Nanobody design against an IclR helix-turn-helix protein

The target was an IclR helix-turn-helix domain-containing protein from Bacillaceae.

Target sequence: MACVNGNGKLTQSAKNILQAVENSPKSPADLSRELAIPMFKIRSSMRDMASMGLVQETEGAYQLAPGGKKMLDKSN

Starting nanobody, numbered sequentially like the target and not by an antibody scheme: QVQLQESGGGLVQAGGSLRLSCAASGFTSDNYVSGWYRQAPGKEREFVAWIFPLGATAYADSVKGRFTISRDNAKNTVYLQMNSLKPEDTAVYYCARIDFGTDDNLDYWGQGTQVTVSS

Predicted complex (target, then binder):
Amino acid sequence: MACVNGNGKLTQSAKNILQAVENSPKSPADLSRELAIPMFKIRSSMRDMASMGLVQETEGAYQLAPGGKKMLDKSN
Amino acid sequence: QVQLQESGGGLVQAGGSLRLSCAASGFTSDNYVSGWYRQAPGKEREFVAWIFPLGATAYADSVKGRFTISRDNAKNTVYLQMNSLKPEDTAVYYCARIDFGTDDNLDYWGQGTQVTVSS
């Protein structure tokens, strides 16, 4: 699942995920339920986004990192 | 004082290679997205490549497989290796950074370096 398009902005799927964690940390299970995305895709996306500096993982939950907020703002 | 300075532009024949450099000064961390945009005459500035703080990369479709972005954190420098150059790659190339460590809305841009690819 690609996080960034060929124009340098977030994909719609990446935007949806980052928006879901914008106001509170969420577990992969919460994200899978809220977004109707299979667990394996959520886990893969969270790993990719963490490696890009967009989210941070703490105790099994993910929260929006400052970089994620900036990329989200630049993609809206 | 924060600055980005590009170098390595020039004239090259189609099929050739160039390596652009972007030296940064006044930055105190490596928590940035760094990258390149380009602007050809009469066109809008277009995205070329990003390199994210932990090393993930993204490329425009038109340069994928030909261009490689990389960085040397010890030198605070980002590179764009451009291979198999085409006349349509002719543009002014700008390096840019987005600071992932601050709340401000500021992007940082260099002055640009001209790349001209002759047929």
């Amino acid at each position: 699942m690609a996080c960034v398009n060929g124009n340098g902005k977030l994909t719609q799927s990446a935007k949806n995920i980052l928006q879901a964690v914008e106001n509170s940390p969420k577990s992969p299970a919460d994200l899978s339920r809220e977004l109707a995305i299979p667990m394996f895709k959520i886990r893969s996306s969270m790993r990719d986004m963490a490696s890009m500096g967009l989210v941070q993982e703490t105790e099994g939950a993910y929260q929006l990192a400052p970089g994620g907020k900036k990329m989200l703002d630049k993609s809206n | 004082q924060v600055q980005l300075q590009e170098s390595g532009g020039g004239l090259v024949q189609a099929g050739g290679s160039l390596r652009l450099s972007c030296a940064a000064s006044g930055f105190t961390s490596d928590n940035y997205v760094s990258g390149w945009y380009r602007q050809a005459p009469g066109k809008e500035r277009e995205f070329v490549a990003w390199i994210f703080p932990l090393g993930a990369t993204a490329y425009a479709d038109s340069v994928k497989g030909r261009f490689t972005i990389s960085r040397d954190n010890a030198k605070n420098t980002v590179y764009l290796q451009m291979n198999s150059l085409k006349p349509e790659d002719t543009a002014v190339y700008y390096c840019a950074r987005i600071d992932f460590g601050t709340d401000d809305n500021l992007d940082y841009w260099g002055q640009g370096t001209q790349v001209t690819v002759s047929s």

All structures and outcomes here were predicted by computation, and none was confirmed by experiment.

Mutant 1. Asp107Ser replaced a binder aspartate in CDR3 that formed a salt bridge with target Lys74. If tested, this mutant was expected to fall far behind the reference, meaning the best design so far, here the starting nanobody. It could not be placed reliably on the target. Serine is short and uncharged, so the likely cause was the loss of a negative partner for the lysine.

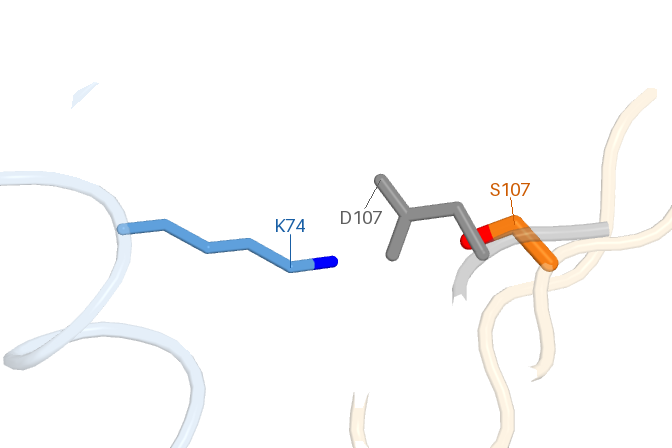
Asp107Ser near target Lys74, with the old side chain in gray, the new one in orange and the target in blue. In every panel, a dashed line is a polar contact in that particular model; only those that persist from model to model count as bonds in the text.

Mutant 2. Asn105Asp put a negative charge on a CDR3 residue that only grazed target Lys74. Taken on its own, the edit appeared neutral for predicted binding, and it was not kept. The aspartate grazed the same lysine without forming a salt bridge, which suggested that a complementary charge added little unless it was well positioned.

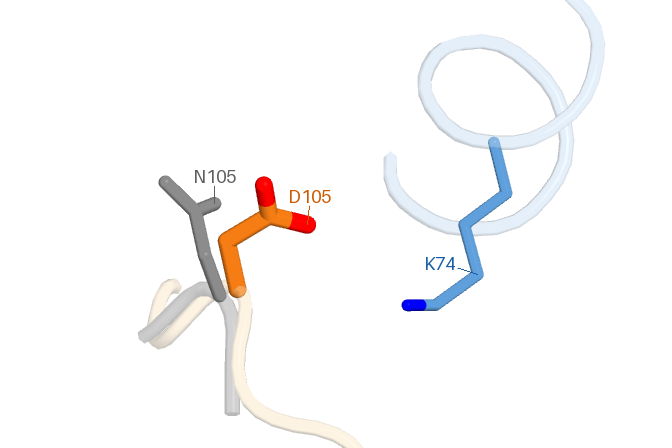
Asn105Asp, shown with target Lys74.

Mutant 3. Thr102Asp/Asn105Gln changed two CDR3 residues. Binder Thr102 had hydrogen-bonded to target Lys70 through both backbone and side chain, while binder Asn105 had brushed target Lys74. Computed binding was about the same, and the reference stood. The new aspartate only skimmed target Pro66, the glutamine skimmed target Lys70, and binder Asp104 lost its backbone hydrogen bond to that lysine. The hydrogen bonds from this stretch of the loop therefore seemed dispensable.

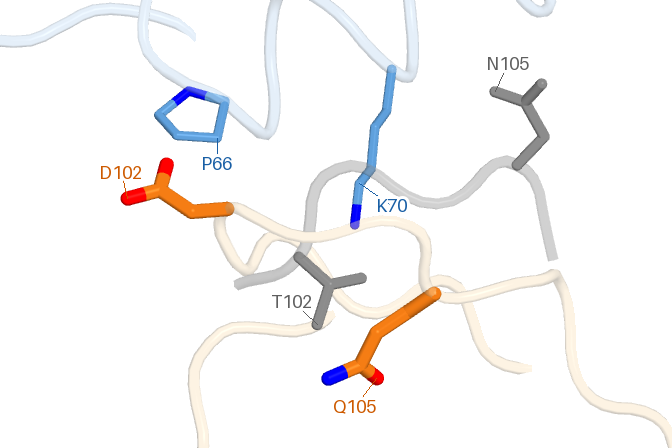
Thr102Asp/Asn105Gln, shown with target Pro66 and Lys70.

Mutant 4. Pro53Trp replaced a CDR2 proline that lay in faint contact with target Met52. Following the edit, predicted binding was greatly reduced, and the proline stayed. No dependable bound arrangement emerged. The bulky indole may have found no room against the target, or the loop may have needed the backbone restraint that proline provides.

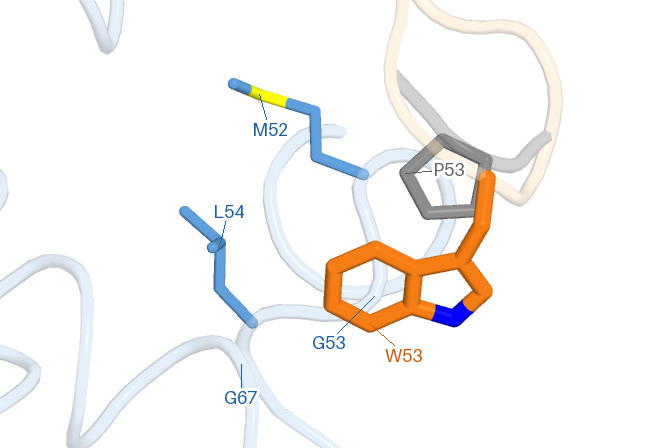
Pro53Trp, shown with target Met52, Gly53, Leu54 and Gly67.

Mutant 5. Phe100Asp removed a CDR3 aromatic ring that rested against target Leu54, Gly67 and Met71. The mutant was predicted to trail the reference by a wide margin and was dropped. Its position on the target was uncertain. A carboxylate is costly to strip of water, and this largely nonpolar patch probably offered little in return.

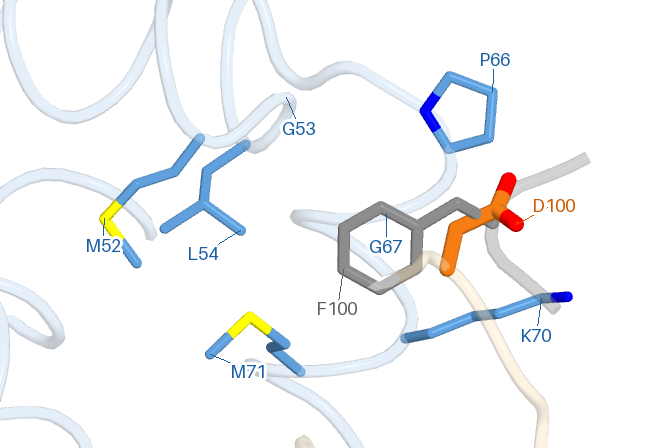
Phe100Asp amid target residues including Leu54, Gly67, Lys70 and Met71.

Mutant 6. Phe100Thr exchanged the same ring, with its contacts to target Leu54, Gly67 and Met71, for a small uncharged side chain. By itself, the edit appeared to disfavor binding in the model, so the phenylalanine remained. Threonine lay against target Gly67 and Lys70 but no longer packed against the leucine or methionine. It was probably too small to cover the hydrophobic surface.

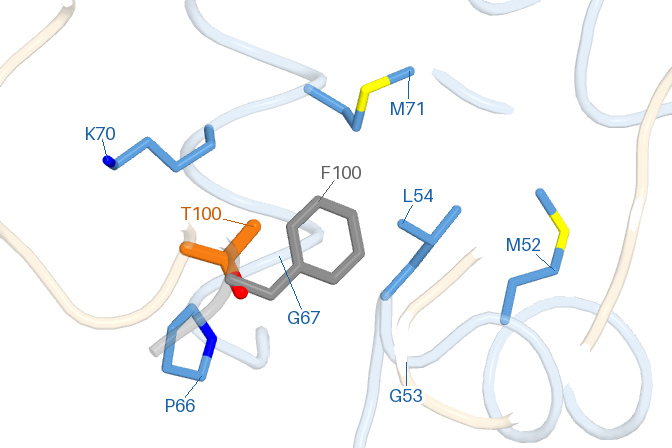
Phe100Thr amid target residues including Leu54, Gly67, Lys70 and Met71.

Mutant 7. Thr102Tyr placed a large aromatic residue where the binder's threonine had made backbone and side-chain hydrogen bonds to target Lys70. Computed binding was essentially unaltered, and the edit was set aside. Tyrosine kept only the backbone bond. The threonine hydroxyl thus seemed to contribute little, and the added ring found no new partner.

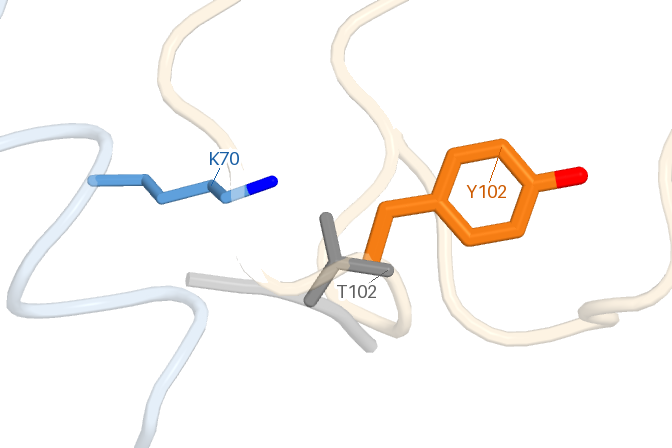
Thr102Tyr, shown with target Lys70.

Mutant 8. Asp30Asn/Leu106Asp removed a negative charge from CDR1 and added one to CDR3, at positions with no persistent contact with the target. Following these edits, predicted binding was enhanced, and the mutant became the reference. Neither new residue touched the target consistently, so the contacts did not explain the gain. Moving negative charge into the loop facing target Lys70 and Lys74 might have helped, but neither edit could be credited separately.

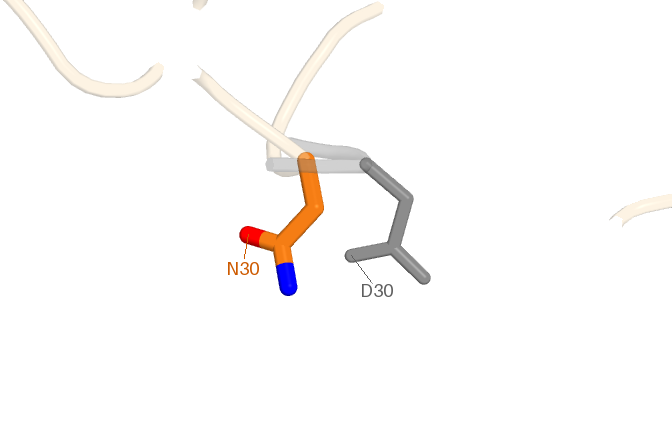
Asp30Asn, with no target residue near enough to be drawn.

Mutant 9. Trp50His/Phe100Thr shrank two aromatic side chains of the binder. Trp50 in CDR2 had lain against target Gly8 and hydrogen-bonded to its backbone, while Phe100 in CDR3 had covered target Leu54, Gly67 and Met71. In a test, the pair was expected to finish far behind the reference, and it was discarded. No trustworthy complex was obtained. Phe100Thr had already been unfavorable alone, and histidine may have added to the damage by falling short of the target backbone, though that edit was not isolated.

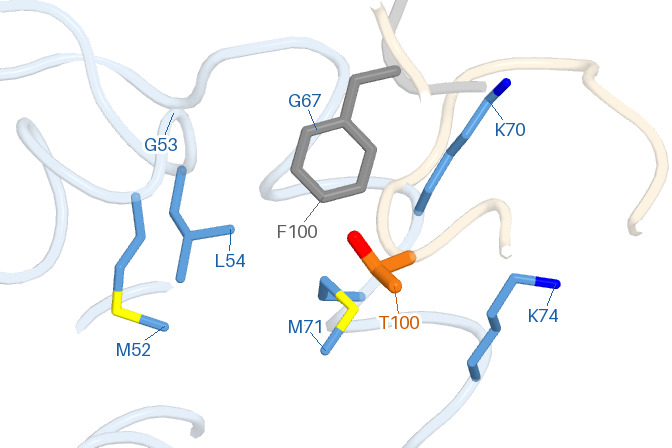
Phe100Thr, with the mutant laid onto the earlier design's pose, near target Leu54, Gly67, Lys70 and Met71.

Mutant 10. Asn105Trp introduced the largest side chain at a CDR3 position that scarcely reached target Lys74. Taken alone, the edit was predicted to disfavor binding and was not kept. The tryptophan nevertheless packed against target Lys69, Lys70 and Asp73. These charged residues prefer to stay hydrated, so covering them with an indole may have cost more than the extra contact returned.

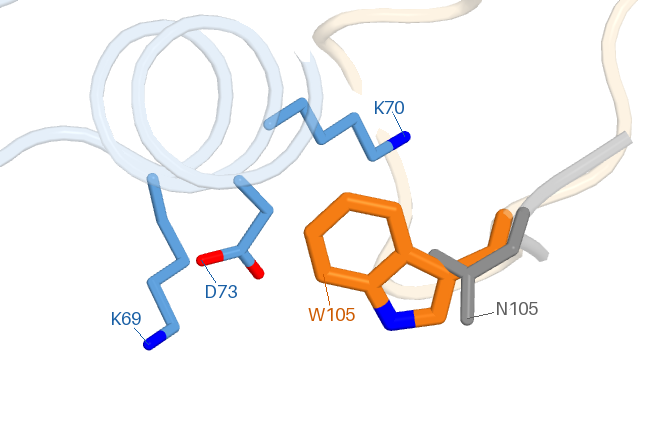
Asn105Trp, shown with target Lys69, Lys70 and Asp73.

Mutant 11. Phe52Val shortened a CDR2 side chain that nestled among target Val4, Met52 and Met71. Much weaker binding was computed, leaving the reference unchanged. The mutant settled into no convincing position on the target. Valine is also hydrophobic, so the loss suggested that this site needed the reach and flat face of the ring to span its nonpolar partners.

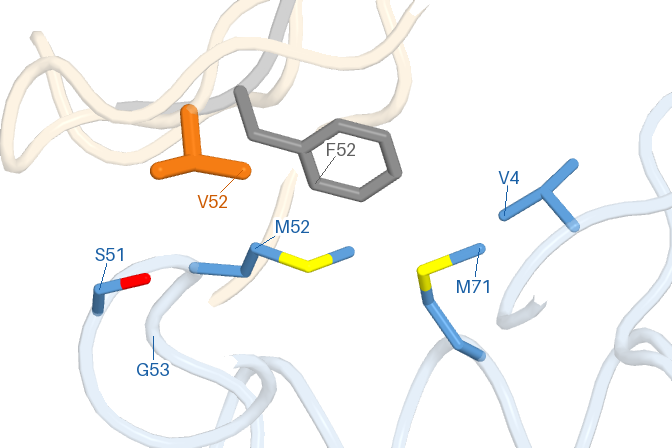
Phe52Val, shown with target Val4, Ser51, Met52, Gly53 and Met71.

Mutant 12. Asp107Glu lengthened the binder's salt-bridge partner for target Lys74 by one methylene group. Following the edit, modelled binding was enhanced, and it joined Asp30Asn/Leu106Asp in the reference. Glutamate preserved the salt bridge, while a backbone hydrogen bond to target Lys70 shifted from binder Thr102 to binder Gly101. The longer side chain perhaps met its lysine with less strain. Together with the serine result, this suggested that the charge was needed and that length refined the fit.

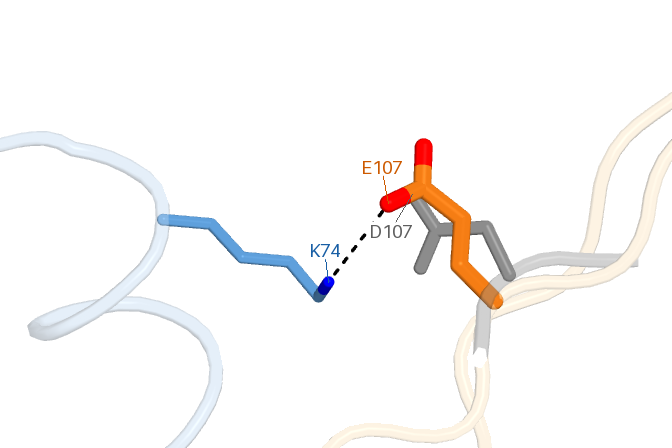
Asp107Glu, shown with target Lys74.

Mutant 13. Asp99Leu put a hydrophobic side chain on a CDR3 residue whose backbone hydrogen-bonded to target Lys70. The mutant was expected to come out behind the reference and was dropped. Leucine made only glancing contact with that lysine, and binder Thr102 took back the backbone bond from binder Gly101. Binder Phe100 left target Leu54 and picked up target Pro66 and Lys70. The aspartate had probably helped to shape the loop and so to seat the neighboring ring.

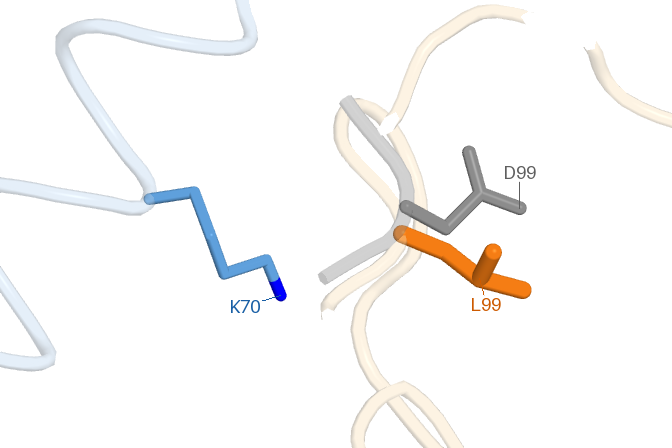
Asp99Leu, shown with target Lys70.

Mutant 14. Pro53Ile swapped the CDR2 proline that brushed target Met52 for a branched aliphatic residue. On its own, the edit appeared strongly unfavorable for predicted binding, and the proline was retained. The bound geometry was left in doubt. Since isoleucine fared poorly despite being much smaller than tryptophan, the loop plausibly depended on proline's compact, constrained shape.

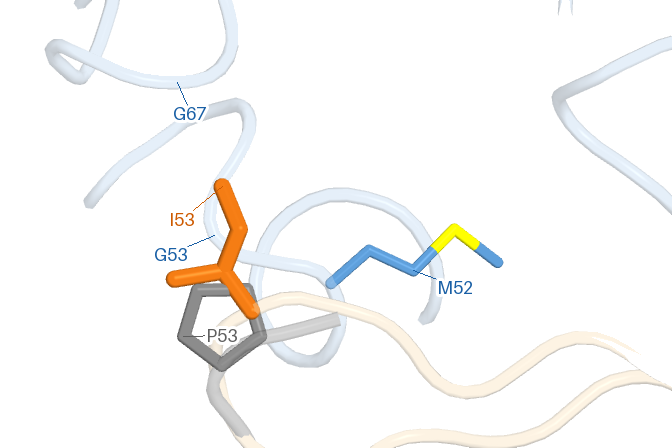
Pro53Ile, shown with target Met52, Gly53 and Gly67.

Mutant 15. Leu54Gly removed a binder side chain in CDR2 that leaned on target Ser51. Tighter binding was computed, and this mutant became the reference. The glycine formed a backbone-to-backbone hydrogen bond with the same serine. Binder Pro53 now packed against target Met52, binder Phe100 reached target Gly53, and the backbone bond to target Lys70 passed from binder Gly101 to Thr102. Losing the bulk, along with gaining glycine's flexibility, probably let the loop settle closer to the target.

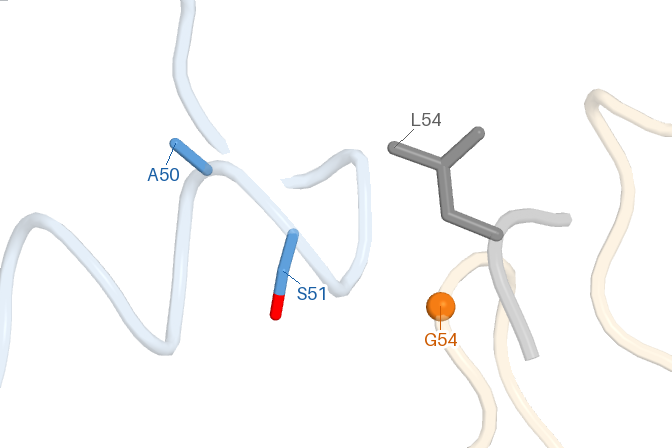
Binder Leu54Gly, shown with target Ala50 and Ser51.

Mutant 16. Asp103Thr neutralized a CDR3 residue in marginal contact with target Pro66 and Lys70. Following the edit, predicted binding was about unaltered, so the reference stood. Threonine rested against target Pro66, and binder Thr102 gained a side-chain hydrogen bond to target Lys70. These additions were apparently either minor or offset by the lost charge.

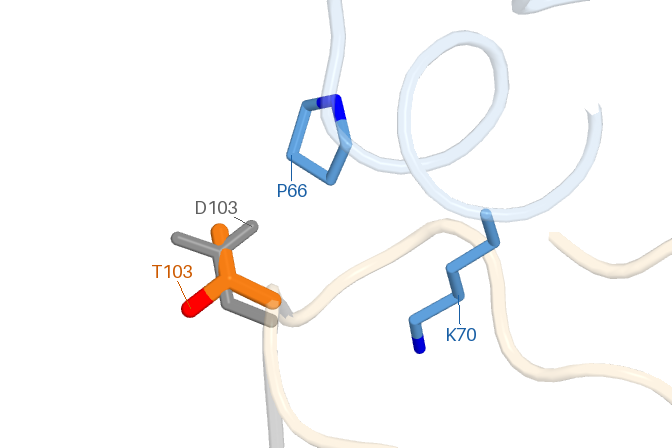
Asp103Thr, shown with target Pro66 and Lys70.

Mutant 17. Phe100His substituted a smaller, polar ring for the binder's phenyl group, which by now covered target Gly53, Leu54, Gly67 and Met71. If tested, the mutant was expected to lag far behind the reference, and it was discarded. It had no reliable placement on the target. Aromatic character alone seemed insufficient. Like the aspartate and threonine results, this pointed to a need for a large nonpolar side chain.

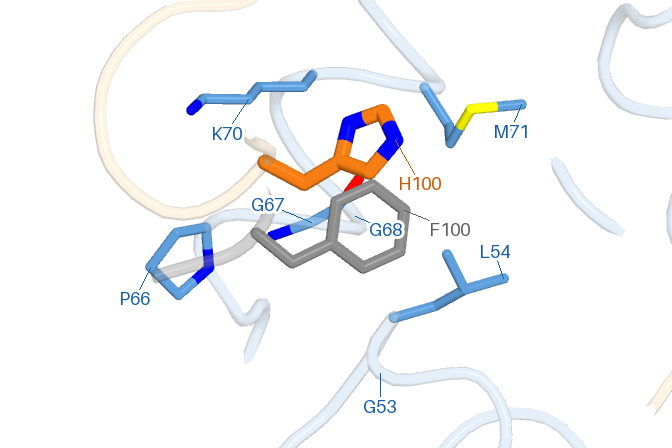
Phe100His, with the mutant laid onto the earlier design's pose, near target Gly53, Leu54, Gly67 and Met71.

Mutant 18. Pro53Gln/Phe100Ile replaced both the CDR2 proline that sat against target Met52 and the CDR3 ring that lay over target Gly53, Leu54, Gly67 and Met71. Taken together, the edits were predicted to disfavor binding strongly, and neither was kept. No credible bound structure resulted. Both positions had been sensitive to single edits, so either could have been responsible, and the suitability of isoleucine alone remained unknown.

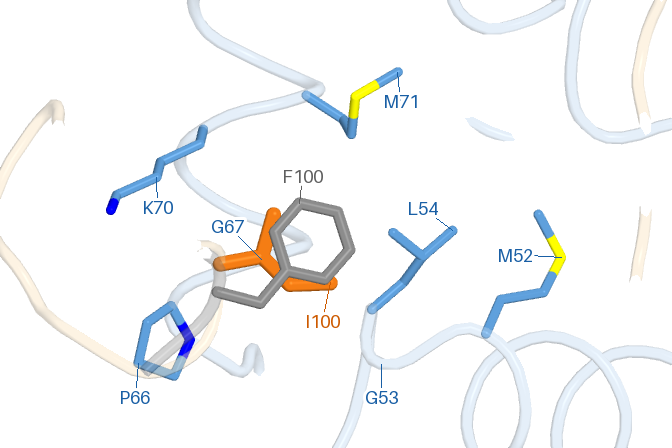
Phe100Ile, with the mutant laid onto the earlier design's pose, near target Gly53, Leu54, Gly67 and Met71.

Mutant 19. Thr102Asp added a negative charge to a CDR3 residue whose backbone hydrogen-bonded to target Lys70. Computed binding was much the same, and the edit was not carried forward. The aspartate only grazed target Pro66 and Lys70, but binder Gly101 took over the backbone bond. Binder Asp106 also came to lie against target Lys70 and formed a salt bridge with target Lys74. The loop seemed able to engage these lysines in several roughly equivalent ways.

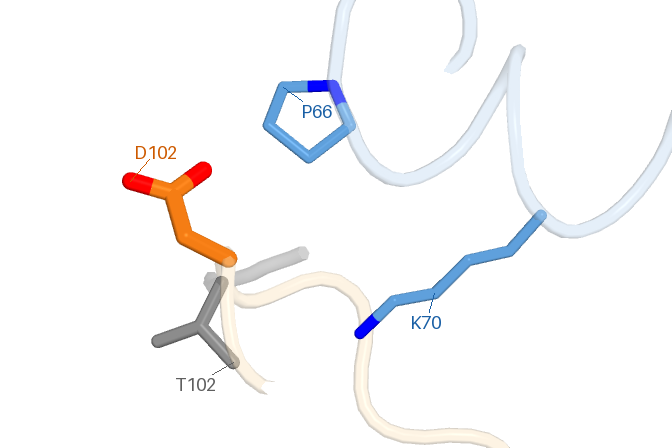
Thr102Asp, shown with target Pro66 and Lys70.

The best design overall was mutant 15, which carried Asp30Asn/Leu54Gly/Leu106Asp/Asp107Glu. It was predicted to bind far better than the starting nanobody, and its interface was modelled with confidence.

Final sequence: QVQLQESGGGLVQAGGSLRLSCAASGFTSNNYVSGWYRQAPGKEREFVAWIFPGGATAYADSVKGRFTISRDNAKNTVYLQMNSLKPEDTAVYYCARIDFGTDDNDEYWGQGTQVTVSS

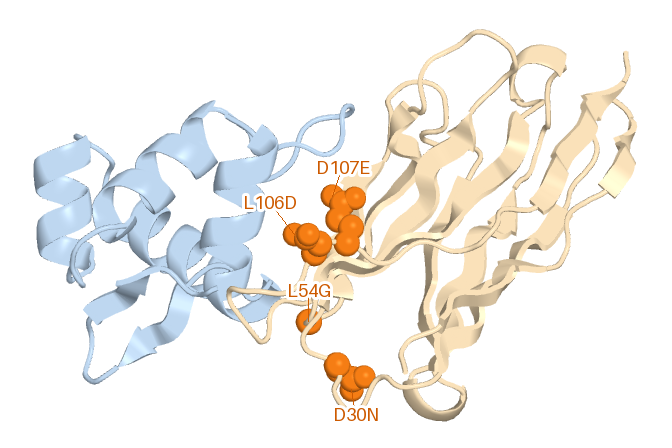
The whole final complex, with the target in pale blue, the binder in pale orange and the side chains that differ from the start as orange spheres.

Against this target, the predictions favored a nonpolar center built on two binder phenylalanines. Phe52 met target Val4, Met52 and Met71, while Phe100 covered target Gly53, Leu54, Gly67 and Met71. In CDR2 they favored proline at 53 followed by glycine at 54, whose backbone bonded to that of target Ser51. Binder Phe47 and Trp50 lay along the target loop from Gly6 to Gly8, and binder Ala56, Ala58 and Ile98 added packing, although none of these was edited alone.

At target Lys70 and Lys74, the predictions favored polar and acidic partners in CDR3. Binder position 107 called for a negative charge, preferably glutamate, and aspartate was preferred to leucine at 99. Binder Asn30 and Asp106 were favored as a pair. Binder positions 102 and 103 tolerated the edits tried without benefiting, as did 105 when given aspartate or glutamine.

The predictions argued against shrinking either phenylalanine, making binder position 100 polar, replacing binder Pro53, removing the acid at 99 or 107, or laying a tryptophan from 105 across the target's charged surface. They also gave no reason to value bulk for its own sake, since that tryptophan added contacts yet weakened computed binding, whereas removing the side chain of binder Leu54 strengthened it.